User: The target is Prp, a ribosomal processing cysteine protease from Thermotogaceae, possibly just one domain of it.

Target sequence: MIKIVFYTFKGGYSGFKINGHSNFDVKGKDIVCAAISALSQHTAKMLVKHCGARIVARQEGLLEVALNNIDNFSNVVLSEFKESIEDLQSQYPRNISLEVKEDANRHTVVCS

Starting nanobody: EVQLVESGGGLVQAGGSLRLSCVASGITISRRLMAWYRQPPGNERDWVATIDSGSTSYADSVKGRFTVSRDNAKNTLYLQMNSLEPEDTATYYCWDVRKNIWGQGTLVTVSS

Structure prediction before any mutation:
């Protein structure tokens, strides 16, 4: 099962974390793992390139991205990413866990 | 055209309750990141509550007293406010994060 957490701070998205616990058999053959990896890496690149996001962790089975500043563009990017994950979850409900959590330890906010 | 319209504000005694409504048009609010903010007289807008899909979070000052929810069939966001205090006096706004659209606000006055 791949666990995906979106973090919120004062109504905006402040980052996300992906942890894949069940995909070590995959050798690149798990279609769900491949789809999540492609979407998340694309999203991470957009946030780093255009929003000044930082990669908190990037290693096999783990990706964590945090925003230093929240703006309208980063909110659109993360909203679209979450919708794509929800669409995948509807097709693979036993392989994807999606949560939204308040980001208690991040206080960098840009109001629009 | 996307529009958010708040209603349900008014004058209430301390300890009382109110339910605010935010009716959306031009978007479907199901599963969207939305928030309630409030602006006390002479002050800046303060975050009150967030809802994203089924996950909710609250400012410390309202936790346990306020509940955010939505009715997808009515395309309406709610804020149930219980145990109201004079410090809750403010204009309350709903916010659709993805579109960066705010409602016009509804005034809540809590008398001692």
């Amino acid at each position: 099962m791949i666990k995906i957490v979106f973090y919120t701070f004062k109504g905006g998205y402040s980052g996300f974390k992906i942890n894949g616990h069940s995909n070590f058999d995959v050798k690149g053959k798990d279609i769900v793992c491949a789809a999540i990896s492609a979407l998340s890496q694309h999203t991470a690149k957009m946030l780093v390139k255009h929003c000044g996001a930082r990669i908190v962790a990037r290693q096999e089975g783990l990706l964590e991205v945090a925003l230093n500043n929240i703006d309208n563009f980063s909110n659109v990017v993360l909203s679209e990413f979450k919708e794509s994950i929800e669409d995948l979850q509807s097709q693979y409900p036993r392989n994807i866990s999606l949560e939204v959590k308040e980001d208690a330890n991040r206080h960098t906010v840009v109001c629009s | 055209e996307v529009q958010l319209v708040e209603s349900g504000g008014g004058l209430v005694q301390a300890g009382g309750s109110l339910r605010l409504s935010c009716v959306a048009s031009g978007i479907t609010i199901s599963r969207r990141l939305m928030a309630w903010y409030r602006q006390p007289p002479g002050n800046e807008r303060d975050w009150v509550a967030t809802i994203d899909s089924g996950s909710t979070s609250y400012a410390d000052s309202v936790k346990g007293r306020f509940t955010v929810s939505r009715d997808n069939a009515k395309n309406t966001l709610y804020l149930q406010m219980n145990s109201l205090e004079p410090e809750d006096t403010a204009t309350y706004y709903c916010w659709d994060v993805r579109k960066n659209i705010w409602g016009q606000g509804t005034l809540v006055t809590v008398s001692s």

Where does the nanobody sit?

Model: It covers the target's K10–Y13 turn, a helical face running from N72 to E83, and the strand around V100. Numbering is sequential along each chain, not by an antibody scheme. All structures and binding outcomes here are predictions from modelling, not measurements. Each trial mutates the template, the best nanobody so far.

User: What does R98→Y do in CDR3?

Model: The modelled interaction gets stronger. Arginine forms salt bridges with the target's E80 and E83. Tyrosine gives those up but hydrogen-bonds to E80 and lies against V76, S79 and E80, so covering this helix seems more valuable than pairing its charges. Y98 joins the template.

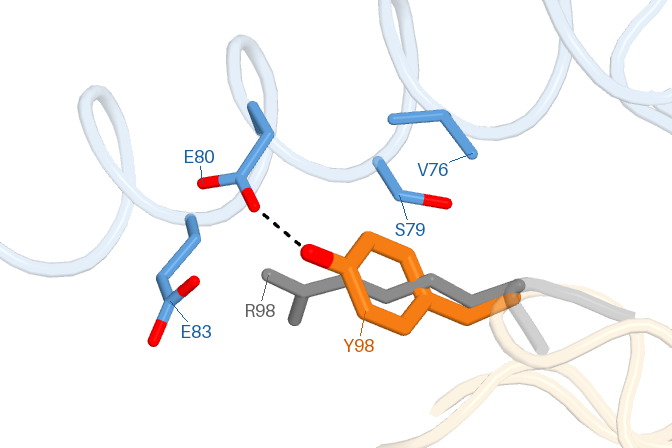
R98→Y near target V76, S79, E80 and E83, with the old side chain gray, the new one orange and target residues blue. Dashes in these pictures mark polar contacts in a single prediction; the text counts only contacts that most of the models share.

User: And D52→Y + S53→E + N100→H?

Model: This is predicted to bind far worse. Y52 loses aspartate's salt bridge to target K82 and hydrogen bond to Y13, while E53 drops serine's bond to K82. H100 adds helix contacts, but disrupting the CDR2 polar network probably outweighs them.

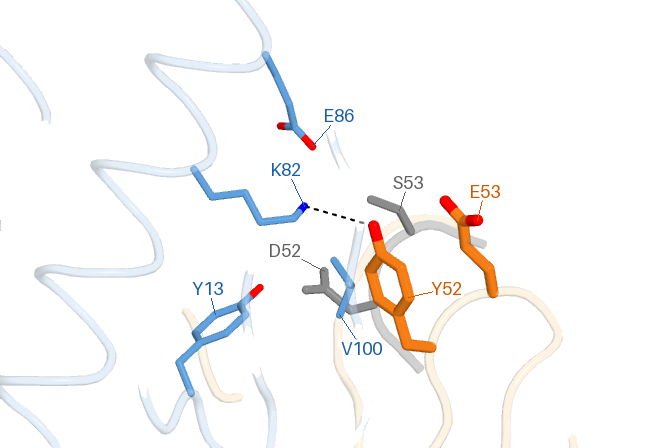
D52→Y and S53→E with target Y13, K82, E86 and V100.

User: What about N100→D in CDR3?

Model: Predicted binding is essentially unchanged. Asparagine rests against target N72 and aspartate only grazes it, suggesting that this contact contributes little. The template keeps N100.

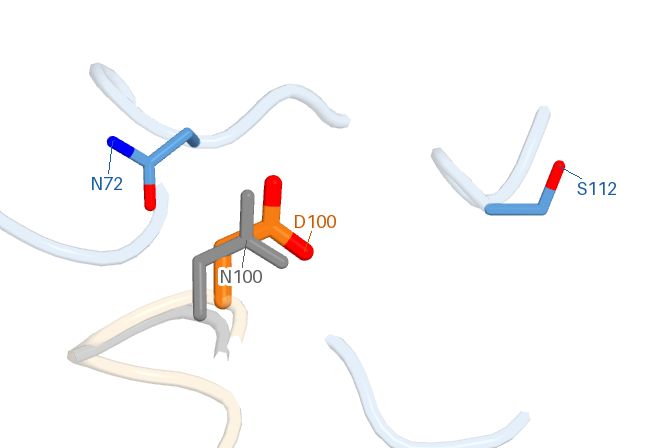
N100→D with target N72 and S112.

User: How does L33→F fare in CDR1?

Model: The modelled interaction weakens. Leucine fits against the target's G11, G12 and Y13. Phenylalanine keeps Y13 but leaves the glycines for N75 and S79, and the nanobody shifts, breaking its Y37 hydrogen bond to the target's K10 backbone. The ring may be too bulky here.

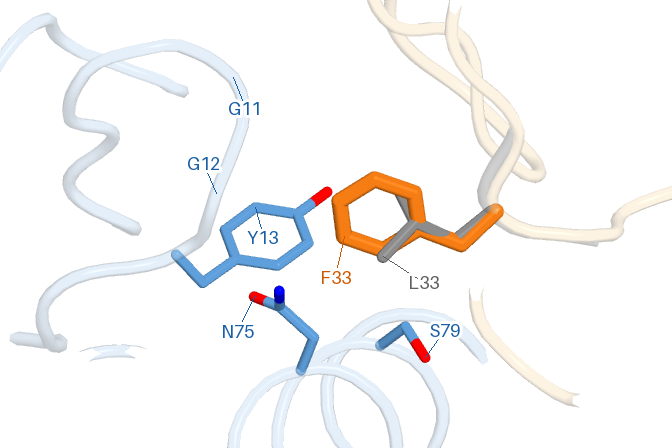
L33→F with target G11, G12, Y13, N75 and S79, the old binder overlaid on the new pose.

User: And R31→S + L33→H, both in CDR1?

Model: The pair is predicted to bind worse. S31 loses the salt bridge to target E86. H33 hydrogen-bonds to the target's G11 backbone, but the binder's T50 stops doing so. Either mutation could be responsible.

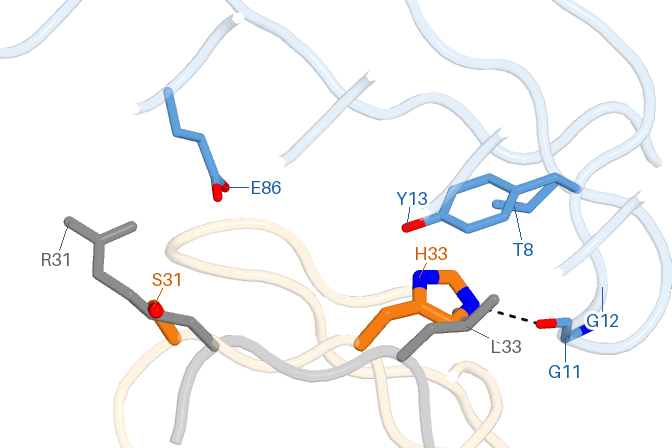
R31→S and L33→H with target T8, G11, G12, Y13 and E86.

User: What happens with G54→L + S55→G in CDR2?

Model: The modelled interaction strengthens. Where glycine made no lasting contact, L54 nestles against the target's K82, L98, E99 and V100, although G55 gives up a hydrogen bond to that valine's backbone. Binder R31 also gains a salt bridge to target D87. Leucine may bury nonpolar surface while glycine lets the loop adjust. Both enter the template.

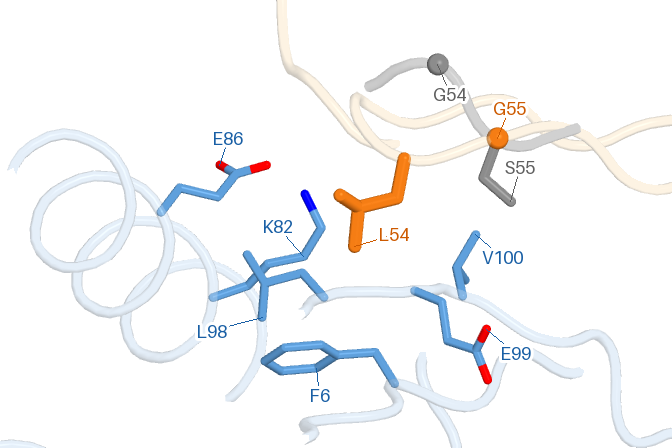
G54→L and S55→G with target K82, L98, E99 and V100, the old binder overlaid on the new pose.

User: Next, V97→N + Y98→R in CDR3?

Model: Predicted binding is weaker. N97 adds hydrogen bonds to target N75 and S79, while R98 restores the salt bridges but loses tyrosine's coverage of the helix. That fits the earlier preference for tyrosine.

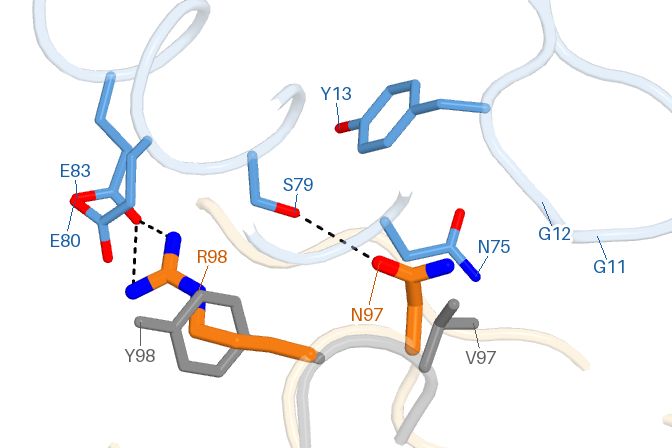
V97→N and Y98→R with target N75, S79, E80 and E83.

User: And L54→S + S57→R in CDR2?

Model: The modelled interaction stays about level. S54 covers less of the target but hydrogen-bonds to K82, and R57 extends across its T8, V100, K101 and E102. Gains and losses may cancel, and the template stands.

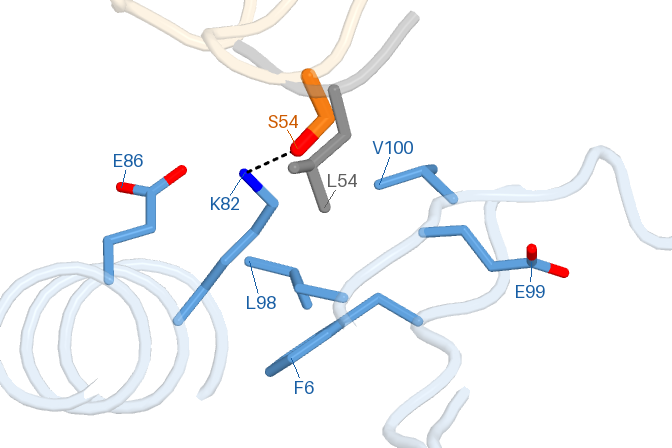
L54→S with target K82, L98, E99 and V100.

User: What about A35→W + S57→K + Y98→N?

Model: It is predicted to bind much worse, with no reliable placement on the target. Tryptophan might crowd target G11, which alanine only brushes, and asparagine removes the ring at 98, but the cause cannot be isolated.

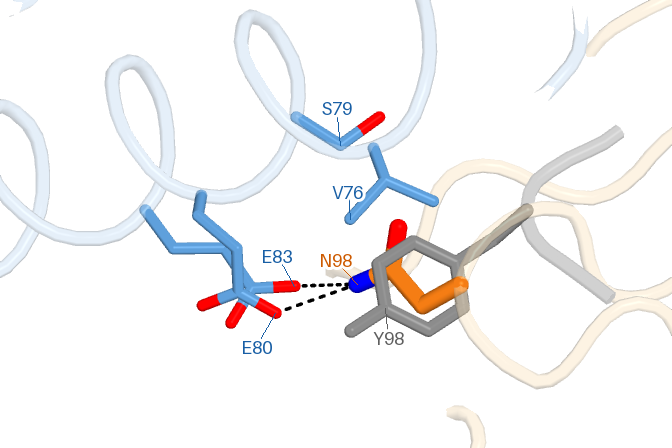
Y98→N with target V76, S79, E80 and E83.

User: And L33→V + W95→S?

Model: The modelled interaction is far weaker, and the binding geometry becomes uncertain. Both original side chains lie against target G11, so shrinking them together plausibly leaves that turn unsupported.

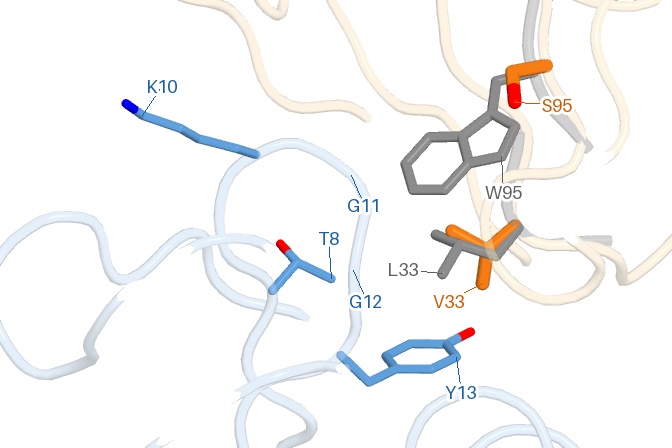
L33→V and W95→S with target T8 and K10–Y13, the variant overlaid on the template's pose.

User: How about S53→L + S57→V + Y98→K?

Model: Predicted binding falls sharply. L53 cannot make serine's hydrogen bonds to target K82 and E86, and V57 loses the one to E102. K98 pairs with the target's E80 and E83, but binder R31 loses both its salt bridges. The blame may be shared.

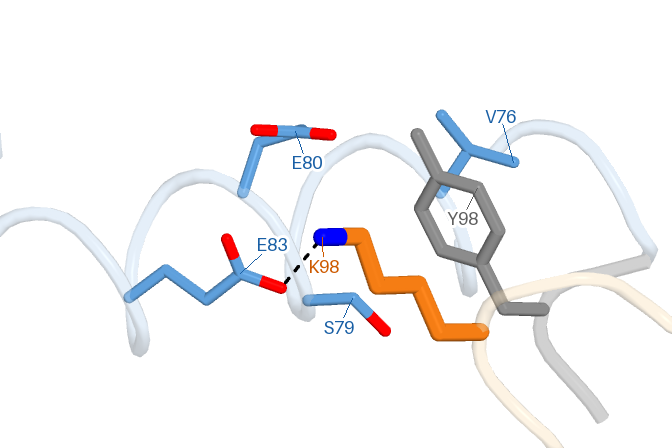
Y98→K with target V76, S79, E80 and E83.

User: And G55→V + Y98→S + N100→H?

Model: This variant is expected to bind far worse, and no dependable complex emerges. Losing tyrosine's helix contacts or restricting CDR2 with a branched valine could each contribute.

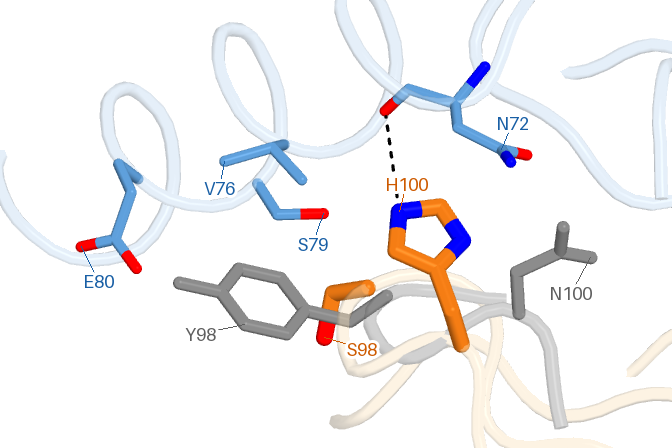
Y98→S and N100→H with target N72, V76, S79 and E80.

User: What does A35→N + T50→I + L54→K do?

Model: The modelled interaction gets weaker. I50 loses threonine's hydrogen bond to the target's G11 backbone, though N35 makes one instead. K54 reaches target Q89 but leaves K82 and E99, and binder D52 loses its bond to target Y13. No single culprit stands out.

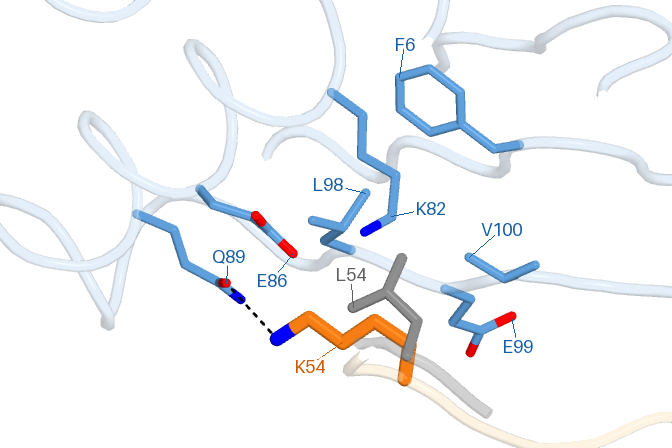
L54→K with target K82, Q89, L98, E99 and V100.

User: And V97→N alone?

Model: It is predicted to bind about as well as the template, which stays. The new hydrogen bonds to target N75 and S79 bring no net gain, perhaps because they merely replace bonds to water. This points to Y98→R as the liability in the earlier pair.

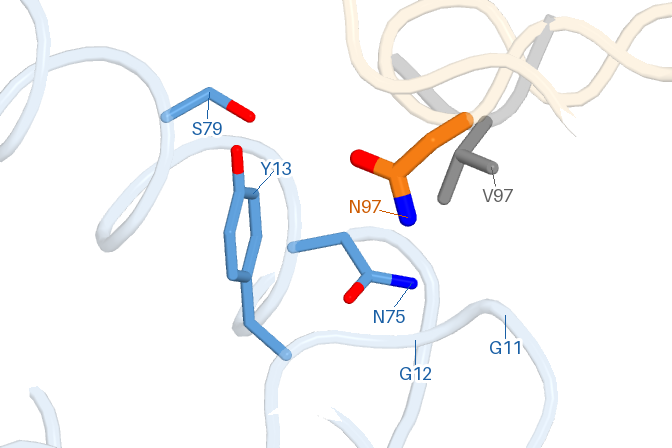
V97→N with target G12, N75 and S79.

User: What about V97→Q?

Model: The modelled interaction becomes much weaker. Like asparagine, glutamine hydrogen-bonds to target N75 and S79, and it also reaches the N75 backbone. Binder W47 loses touch with target E102, but the contacts do not explain so large a drop.

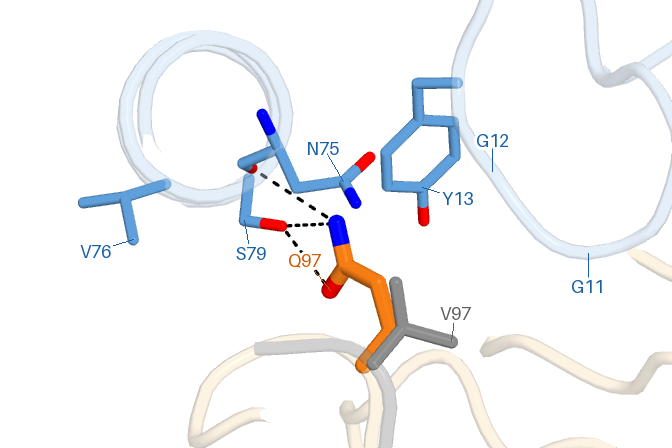
V97→Q with target N75, V76 and S79.

User: And L33→Y + L54→Q + S57→N?

Model: Binding is predicted to be far worse, without a trustworthy pose. Both interface leucines are replaced, and tyrosine may crowd the target's turn, as phenylalanine seemed to, though its share is unknown.

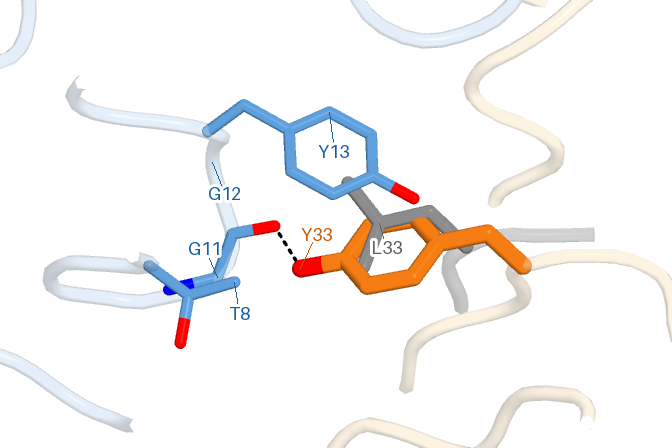
L33→Y with target T8, G11, G12 and Y13.

User: How does T28→S + M34→F + V97→L fare?

Model: It is predicted to bind better. Valine touches target N75, whereas L97 also reaches D71 and N72, with a backbone hydrogen bond to N72. That wider fit is a plausible cause. Positions 28 and 34 stay off the target, but could help indirectly by shaping CDR1. All three join the template.

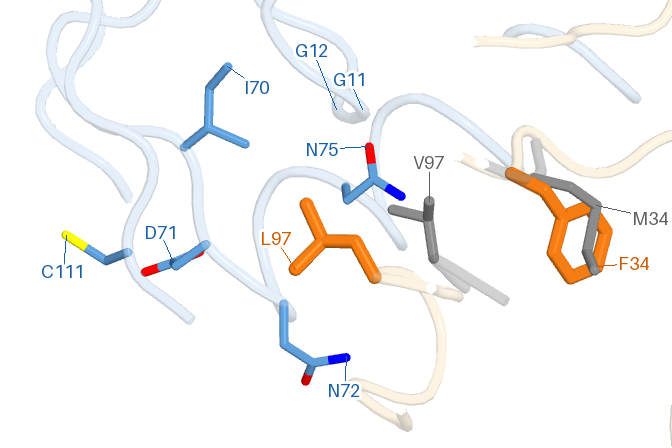
M34→F and V97→L with target D71, N72 and N75.

User: And W95→E in CDR3?

Model: The modelled interaction weakens greatly. Tryptophan rests against target G11, while glutamate finds no lasting partner, and binder L33 loses the target's T8, G11 and G12. The large ring probably supports this whole patch, so W95 stays.

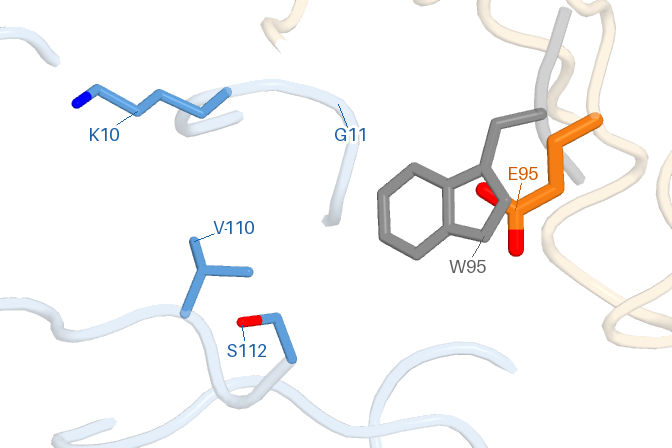
W95→E with target K10 and G11.

User: Which design comes out best, and what does this target want?

Model: The best carries T28→S + M34→F + G54→L + S55→G + V97→L + R98→Y. It has a confidently modelled interface and is predicted to bind far better than the start.

Final sequence: EVQLVESGGGLVQAGGSLRLSCVASGISISRRLFAWYRQPPGNERDWVATIDSLGTSYADSVKGRFTVSRDNAKNTLYLQMNSLEPEDTATYYCWDLYKNIWGQGTLVTVSS

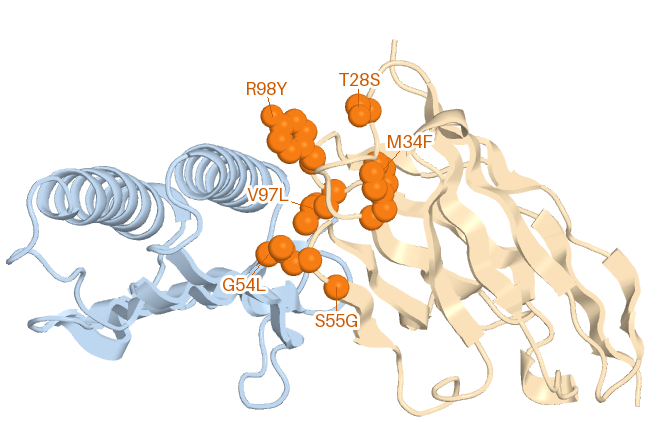
The final complex, with the target pale blue, the binder pale orange and side chains that differ from the start as orange spheres.

The predictions favor a close fit around the target's glycine turn, with a medium-sized nonpolar L33 and a large aromatic W95, while binder Y37 and T50 hydrogen-bond to its backbone. Against the target's helix, they favor the binder's leucine at 97 and tyrosine at 98, with R31 pairing with target E86 and D87.

In CDR2, they favor an acidic D52 and a small polar S53 beside target K82. Leucine at 54 with glycine at 55 suits the neighboring strand, though serine at 54 does about as well when paired with arginine at 57.

They argue against rings at binder position 33, glutamate at 95, glutamine at 97 and a positive charge at 98. Extra hydrogen bonds or salt bridges alone do not ensure stronger predicted binding.